# Changing a minibinder against a SnoaL-like domain-containing protein

The target is a SnoaL-like domain-containing protein.

Target sequence: MTMTMPGPIAKYFAADRTGGEAFADCFAETAIVRDEGQVHEGRAAILRWKSGASAKYSYTSEPFAIEQDGEKTIVLSHLTGNFPGSPIDLRYAFTLEGDRIARLEIGS

Starting binder sequence: SIEVEADDPRARVEVEDRGDVVFIRIEFNGKVLEFELERRRNRFRLVGFESRGARRFSARLPSEGNVINVHVKFRDDDRTERVNVRIRLPPR

Predicted complex (target, then binder):
Amino acid sequence: MTMTMPGPIAKYFAADRTGGEAFADCFAETAIVRDEGQVHEGRAAILRWKSGASAKYSYTSEPFAIEQDGEKTIVLSHLTGNFPGSPIDLRYAFTLEGDRIARLEIGS
Amino acid sequence: SIEVEADDPRARVEVEDRGDVVFIRIEFNGKVLEFELERRRNRFRLVGFESRGARRFSARLPSEGNVINVHVKFRDDDRTERVNVRIRLPPR
Repeated sequence: MTMTMPGPIAKYFAADRTGGEAFADCFAETAIVRDEGQVHEGRAAILRWKSGASAKYSYTSEPFAIEQDGEKTIVLSHLTGNFPGSPIDLRYAFTLEGDRIARLEIGS
Repeated sequence: SIEVEADDPRARVEVEDRGDVVFIRIEFNGKVLEFELERRRNRFRLVGFESRGARRFSARLPSEGNVINVHVKFRDDDRTERVNVRIRLPPR
């Protein structure tokens, strides 16, 4: 069996697992991330957002469900870590533009 | 050996167990879903997916021990078709 290709969402979760500057590559240049009521716009801001979260907390993320409707994809993931409220299921709402993430909204 | 059961005979399921990674392909009525799961001991996390021919779908992949279940709903107009697959991997 051959995987056809990882999409930008697959790249997001793979890079989140390993971290680093490759994380920004799955996003469009003008992408927006909304998390915890805050908006991070552009790859540089998104990388800073990810680096900040990694500095504060140690966690694992276990995606367990997908819902897709055209260019919109929702992934549910079970997170366990040292953050307040752990464990929690988070809802990742991705909007794609070509082979890149244009918008990501994270909520519970 | 890998044991695979599907609740619809029209579903074709392929599973490839490479130890640290498991690939699952489900084909149903011209629609294809592919999943990549990372395996650490007896825990699985979804790390990749792809779909072809299925514009609207939902999938849940609960697992326990060496068993992975895949519950798929394909939505097309006013119709929803469900395919449930159970995969038992050899113990590691």

Every structure and outcome here reflects how a prediction model sees the interface, and none comes from a laboratory measurement.

## E38->Q

What happens when E38->Q removes a negative charge from the binder's fourth strand? The mutant ranks about the same as the starting design, which remains the baseline. The glutamate forms a salt bridge with target R17, whereas the neutral glutamine finds no lasting partner. That bridge appears dispensable.

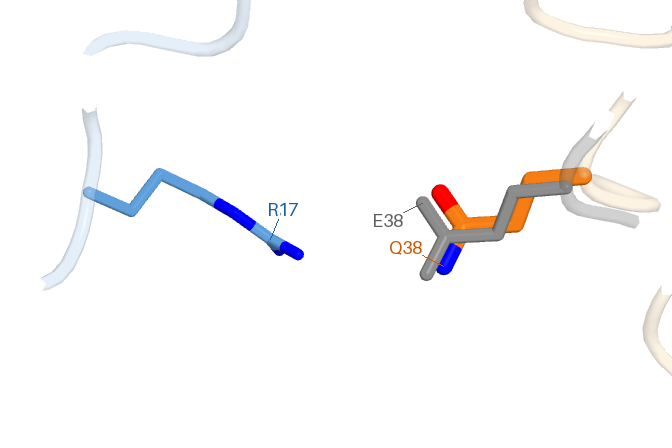
Binder change E38->Q beside target R17, with the old side chain in gray, the new one in orange and the target residue in blue. In every panel, a dashed line is a polar contact in that particular model; only those that persist from model to model count as bonds in the text.

## E34->Q and F57->T

How does the binder fare with E34->Q in strand 4 and F57->T in strand 6? It ranks worse, and both changes are dropped. Binder E34 rests against target M3 and hydrogen-bonds to target T4, while glutamine only grazes M3. Threonine at 57 keeps the backbone hydrogen bond to target Q68 but loses the ring's packing against target I66 and Q68. Either loss could be responsible.

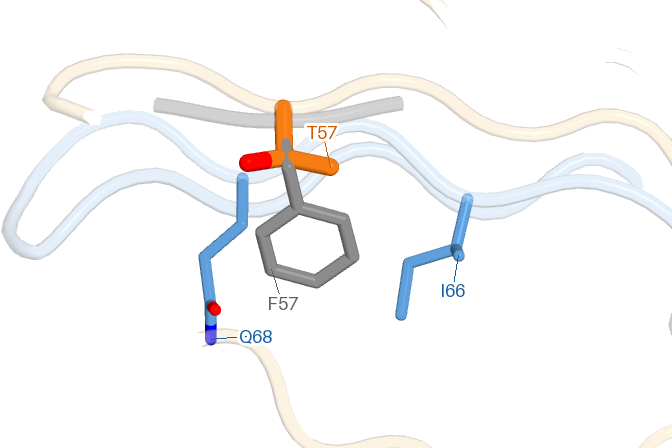
Binder change F57->T with target I66 and Q68.

## F57->L and L61->E

What if F57->L is paired with L61->E, in the loop after strand 6? This mutant is a far poorer predicted binder, so the baseline stands. In the baseline, binder F57 lies against target I66 and Q68, and binder L61 pairs its backbone with target F64. The mutant cannot be placed on the target with any confidence, so its contacts are unknown. Losing the ring or adding a charge near a hydrophobic stretch might each contribute.

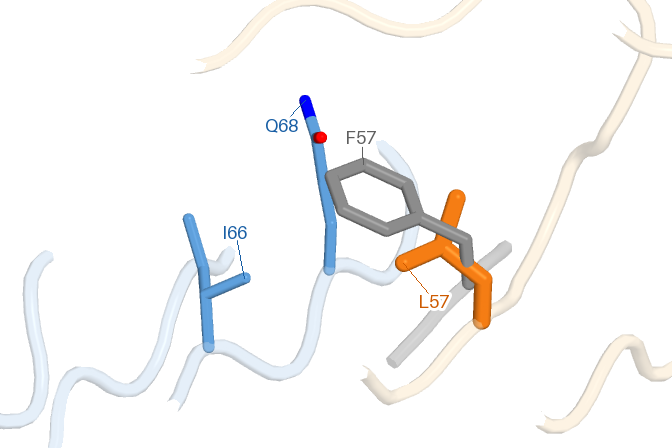
Binder change F57->L with target I66 and Q68.

## F23->I and F57->N

Where do F23->I in strand 3 and F57->N leave the design? It ranks worse, and neither change is kept. Isoleucine gives up the contacts of binder F23 with target M1 and M3. Asparagine, like threonine, preserves the backbone bond to target Q68 without the packing on I66 and Q68. These replacements suggest that the F57 ring matters, although each comes with a second change.

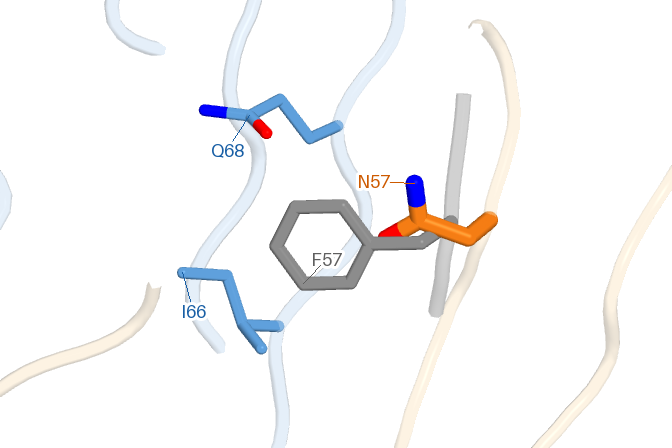
Binder change F57->N with target I66 and Q68.

## E16->D and R52->K

Do E16->D in strand 2 and R52->K in strand 5, which both preserve charge, make a difference? The ranking hardly moves, and the baseline stays. The shorter aspartate still touches target M1 but no longer hydrogen-bonds to its backbone. Lysine loses the arginine's faint contact with target T4. Neither lost interaction seems important here.

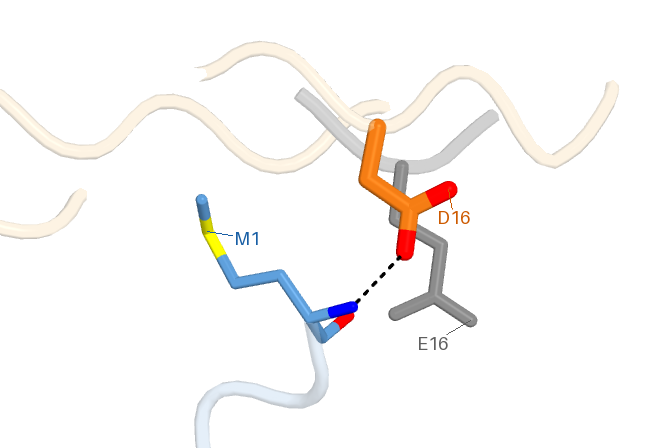
Binder change E16->D with target M1.

## I24->V and R43->P

What comes of I24->V in strand 3 together with R43->P in a loop? The mutant ranks about level with the baseline and is set aside. Valine loses a glancing contact with target M1, and proline cannot make the arginine's salt bridge to target E62. Again, a charge pair disappears at little predicted cost, perhaps because water competes well for such groups.

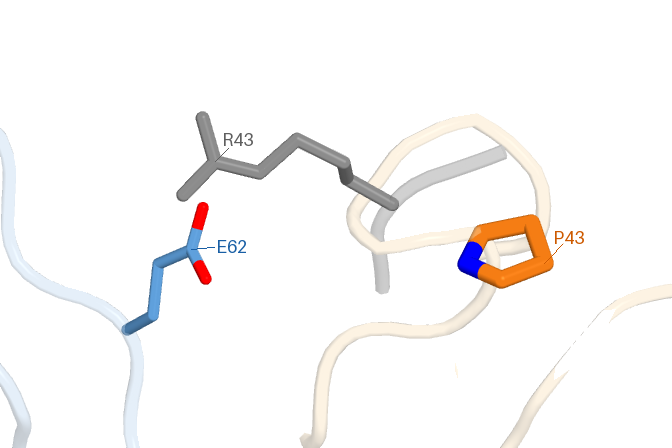
Binder change R43->P with target E62.

## F49->W and E50->R

How do the neighboring changes F49->W and E50->R in strand 5 play out? The mutant is a better predicted binder and becomes the baseline. Tryptophan keeps the phenylalanine's contacts with target I9 and I66 and trades target T73 for the more hydrophobic V75. Binder E50 only brushes target T4, M5 and G7, and the arginine makes no lasting contact. A larger ring covering nonpolar surface is a plausible cause, but the charge reversal may also contribute.

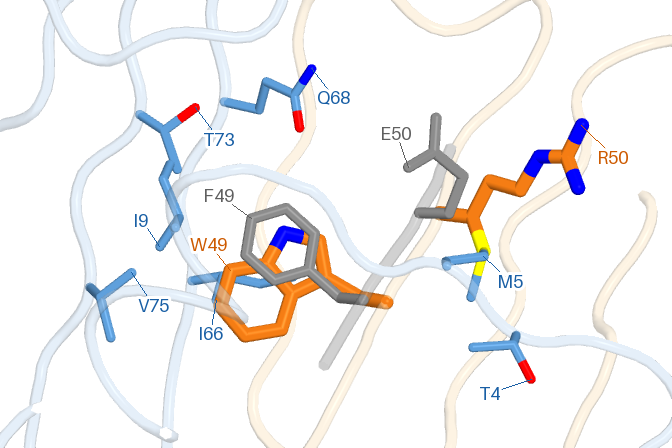
Binder changes F49->W and E50->R with target T4, M5, I9, I66, Q68, T73 and V75.

## R79->S

What does R79->S, a shorter and uncharged side chain in strand 8, do to the ranking? It stays about the same, and the change is not adopted. Neither residue holds a contact with the target. Elsewhere, binder W49 gains a hydrogen bond to target Q68 and binder R75 a salt bridge to target E67, without evident benefit.

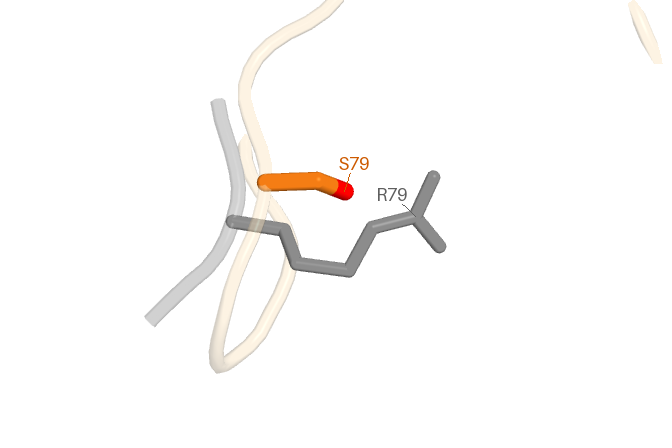
Binder change R79->S, with no target residue near enough to show.

## R60->Y

What follows when R60->Y puts an aromatic ring on strand 6? The mutant is a comparable predicted binder, so the baseline holds. Arginine lies against target A65, while tyrosine leans on target F64 instead, and binder R43 loses its salt bridge to target E62. The ring seems to exchange one contact for another of similar worth.

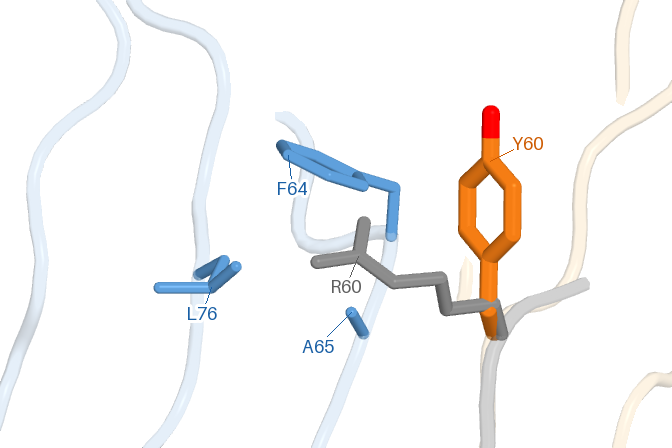
Binder change R60->Y with target F64, A65 and L76.

## R18->K and R56->K

How does the design respond to R18->K in a loop and R56->K in strand 6? It ranks much as before, and both arginines stay. Binder R18 touches and hydrogen-bonds to target T2, whereas lysine only skims target M1. At 56, lysine reproduces both the packing and the salt bridge with target D69, as another long, positive side chain reasonably might.

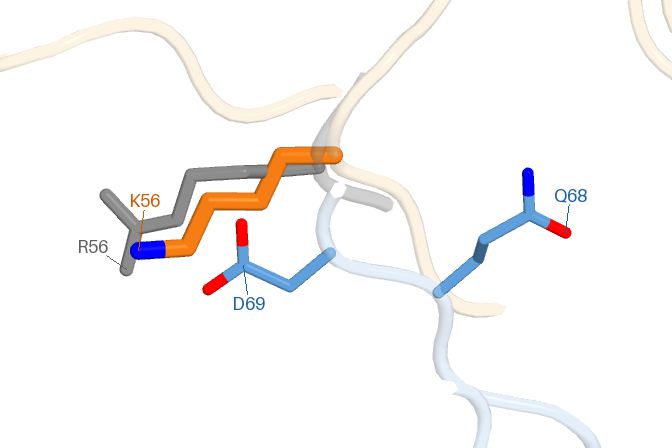
Binder change R56->K with target Q68 and D69.

## R18->E and R55->L

What about reversing a loop charge with R18->E while R55->L removes one from strand 6? The result is roughly a tie, leaving the baseline in place. Glutamate loses the contacts with target T2. Position 55 loses its backbone hydrogen bond to target G70 and just reaches target Q68, to which binder W49 gains a hydrogen bond. Neither arginine looks essential.

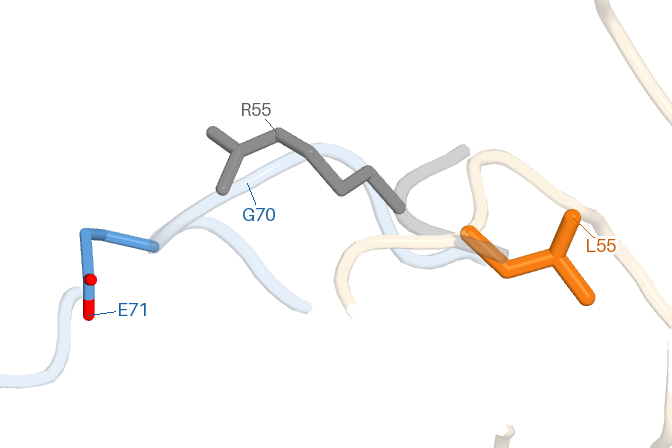
Binder change R55->L with target G70 and E71.

## F23->L and L46->F

What happens when F23->L takes a ring from strand 3 and L46->F adds one to strand 5? The mutant ranks better, and both changes enter the baseline. Position 23 switches from target M3 to M1. Binder L46 packs only against target P63 in the previous baseline, while phenylalanine spreads across P63, F64, A65 and I66 and makes a backbone hydrogen bond to P63. This broader nonpolar contact is the likelier explanation, though neither change is tested alone.

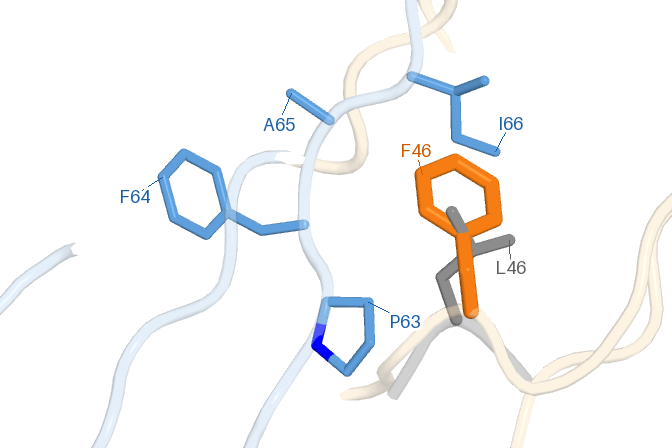
Binder change L46->F with target P63, F64, A65 and I66.

## S51->M

What is the effect of S51->M, which puts a longer, nonpolar side chain on strand 5? It gives a better predicted binder, which takes over as the baseline. Serine hydrogen-bonds to target Q68, whereas methionine packs against target M3 and pairs with its backbone.

The binder also shifts on the target. Binder R43, F46 and W49 gain contacts with target H78, M5 and M3, respectively. Binder L23 and R25 leave target M1, and W49 leaves target I9. The gain belongs to this single change, but it probably arises through the whole rearrangement along the target's N-terminal strand.

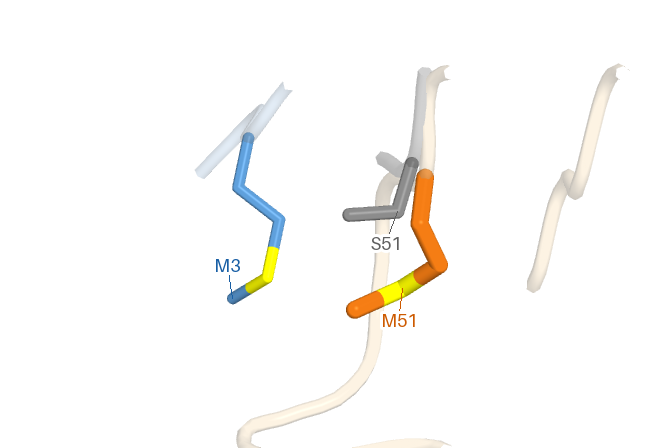
Binder change S51->M with target M3, the old binder laid onto the new pose.

## E38->D and A54->I

How do E38->D in strand 4 and A54->I, in the loop between strands 5 and 6, compare with the baseline? The mutant ranks far worse and is discarded. Position 38 has no stable target contact either way, and isoleucine loses the alanine's light touch on target M1 and M3. Further off, binder R43, R45 and F46 lose contacts with target H78, S61 and M5, respectively. The local contacts do not explain so large a drop, though a bulkier residue may disturb the loop.

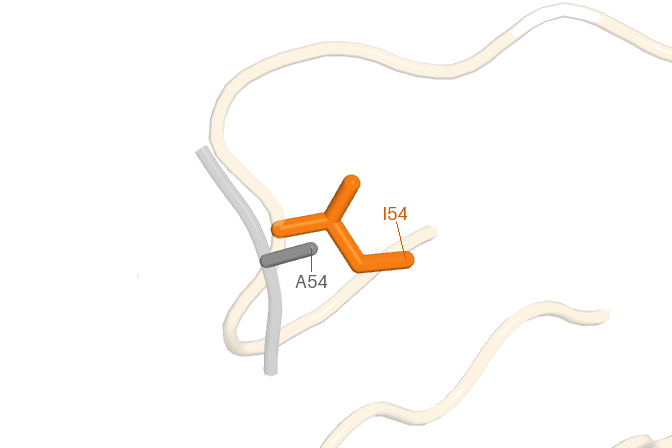
Binder change A54->I, with no target residue near enough to show.

## W49->V and A54->M

What results from shrinking one side chain with W49->V and enlarging another with A54->M? The mutant is a far poorer predicted binder, and the baseline is unchanged. Binder W49 by now spans target M3, T4, M5, I66 and Q68. Valine keeps the backbone bond to M5 but packs only against M5 and I66. Methionine at 54, like isoleucine, has no settled contact. Lost coverage at 49, added bulk at 54 or both could explain the fall.

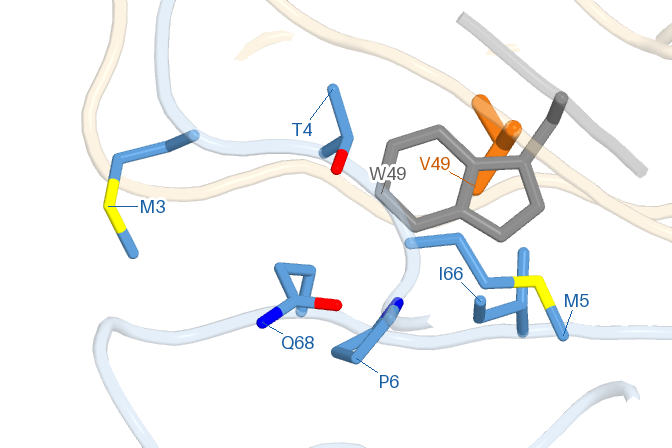
Binder change W49->V with target M3, T4, M5, P6, I66 and Q68.

## G48->F and A59->L

Where does the design land with larger side chains from G48->F in strand 5 and A59->L in strand 6? It ranks worse, so neither is carried forward. Glycine scarcely meets target M5, while phenylalanine rests on target T4. Leucine retains the alanine's backbone bond to target I66, but binder F35 and F57 both lose their packing on I66. The extra bulk may crowd out existing contacts.

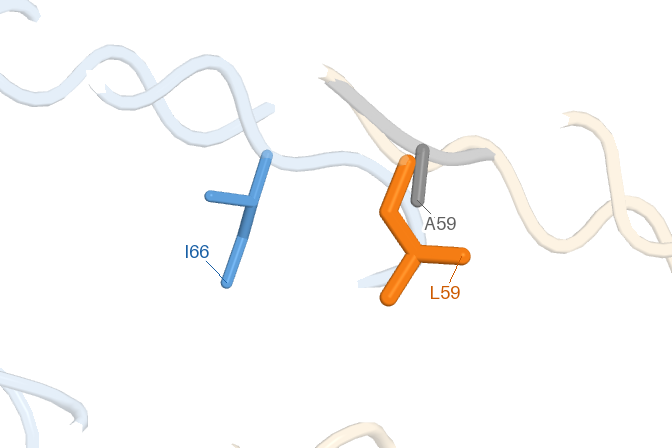
Binder change A59->L with target I66.

## The resulting design

The best design overall is the S51->M mutant, which also carries F23->L, L46->F, F49->W and E50->R. It ranks far better than the start, and its interface is predicted with confidence.

Final binder sequence: SIEVEADDPRARVEVEDRGDVVLIRIEFNGKVLEFELERRRNRFRFVGWRMRGARRFSARLPSEGNVINVHVKFRDDDRTERVNVRIRLPPR

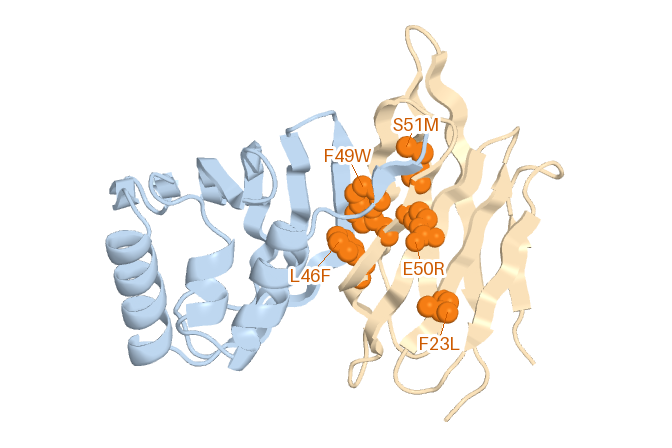
The whole final complex, with the target in pale blue, the binder in pale orange and side chains that differ from the start as orange spheres.

## What this target wants from a binder

The predictions favor backbone pairing along two stretches of the target. Binder F46, L61, A59 and F57 hydrogen-bond to target P63, F64, I66 and Q68, respectively, while binder W49, M51 and G53 pair with target M5, M3 and M1.

On that framework, they favor large hydrophobic side chains at particular binder positions: phenylalanine at 46 and 57 and tryptophan at 49, all meeting target I66 alongside binder F35, and methionine at 51 against target M3. Only the methionine's benefit is shown by a change made alone. Salt bridges seem less decisive: those from binder 38 and 43 can be removed from the starting design with little effect, and lysine serves about as well as arginine at 56.

The predictions argue against smaller side chains at binder 49 and 57, added bulk at 48, 54 and 59, and possibly a negative charge at 61, although each of these cautions rests on paired changes.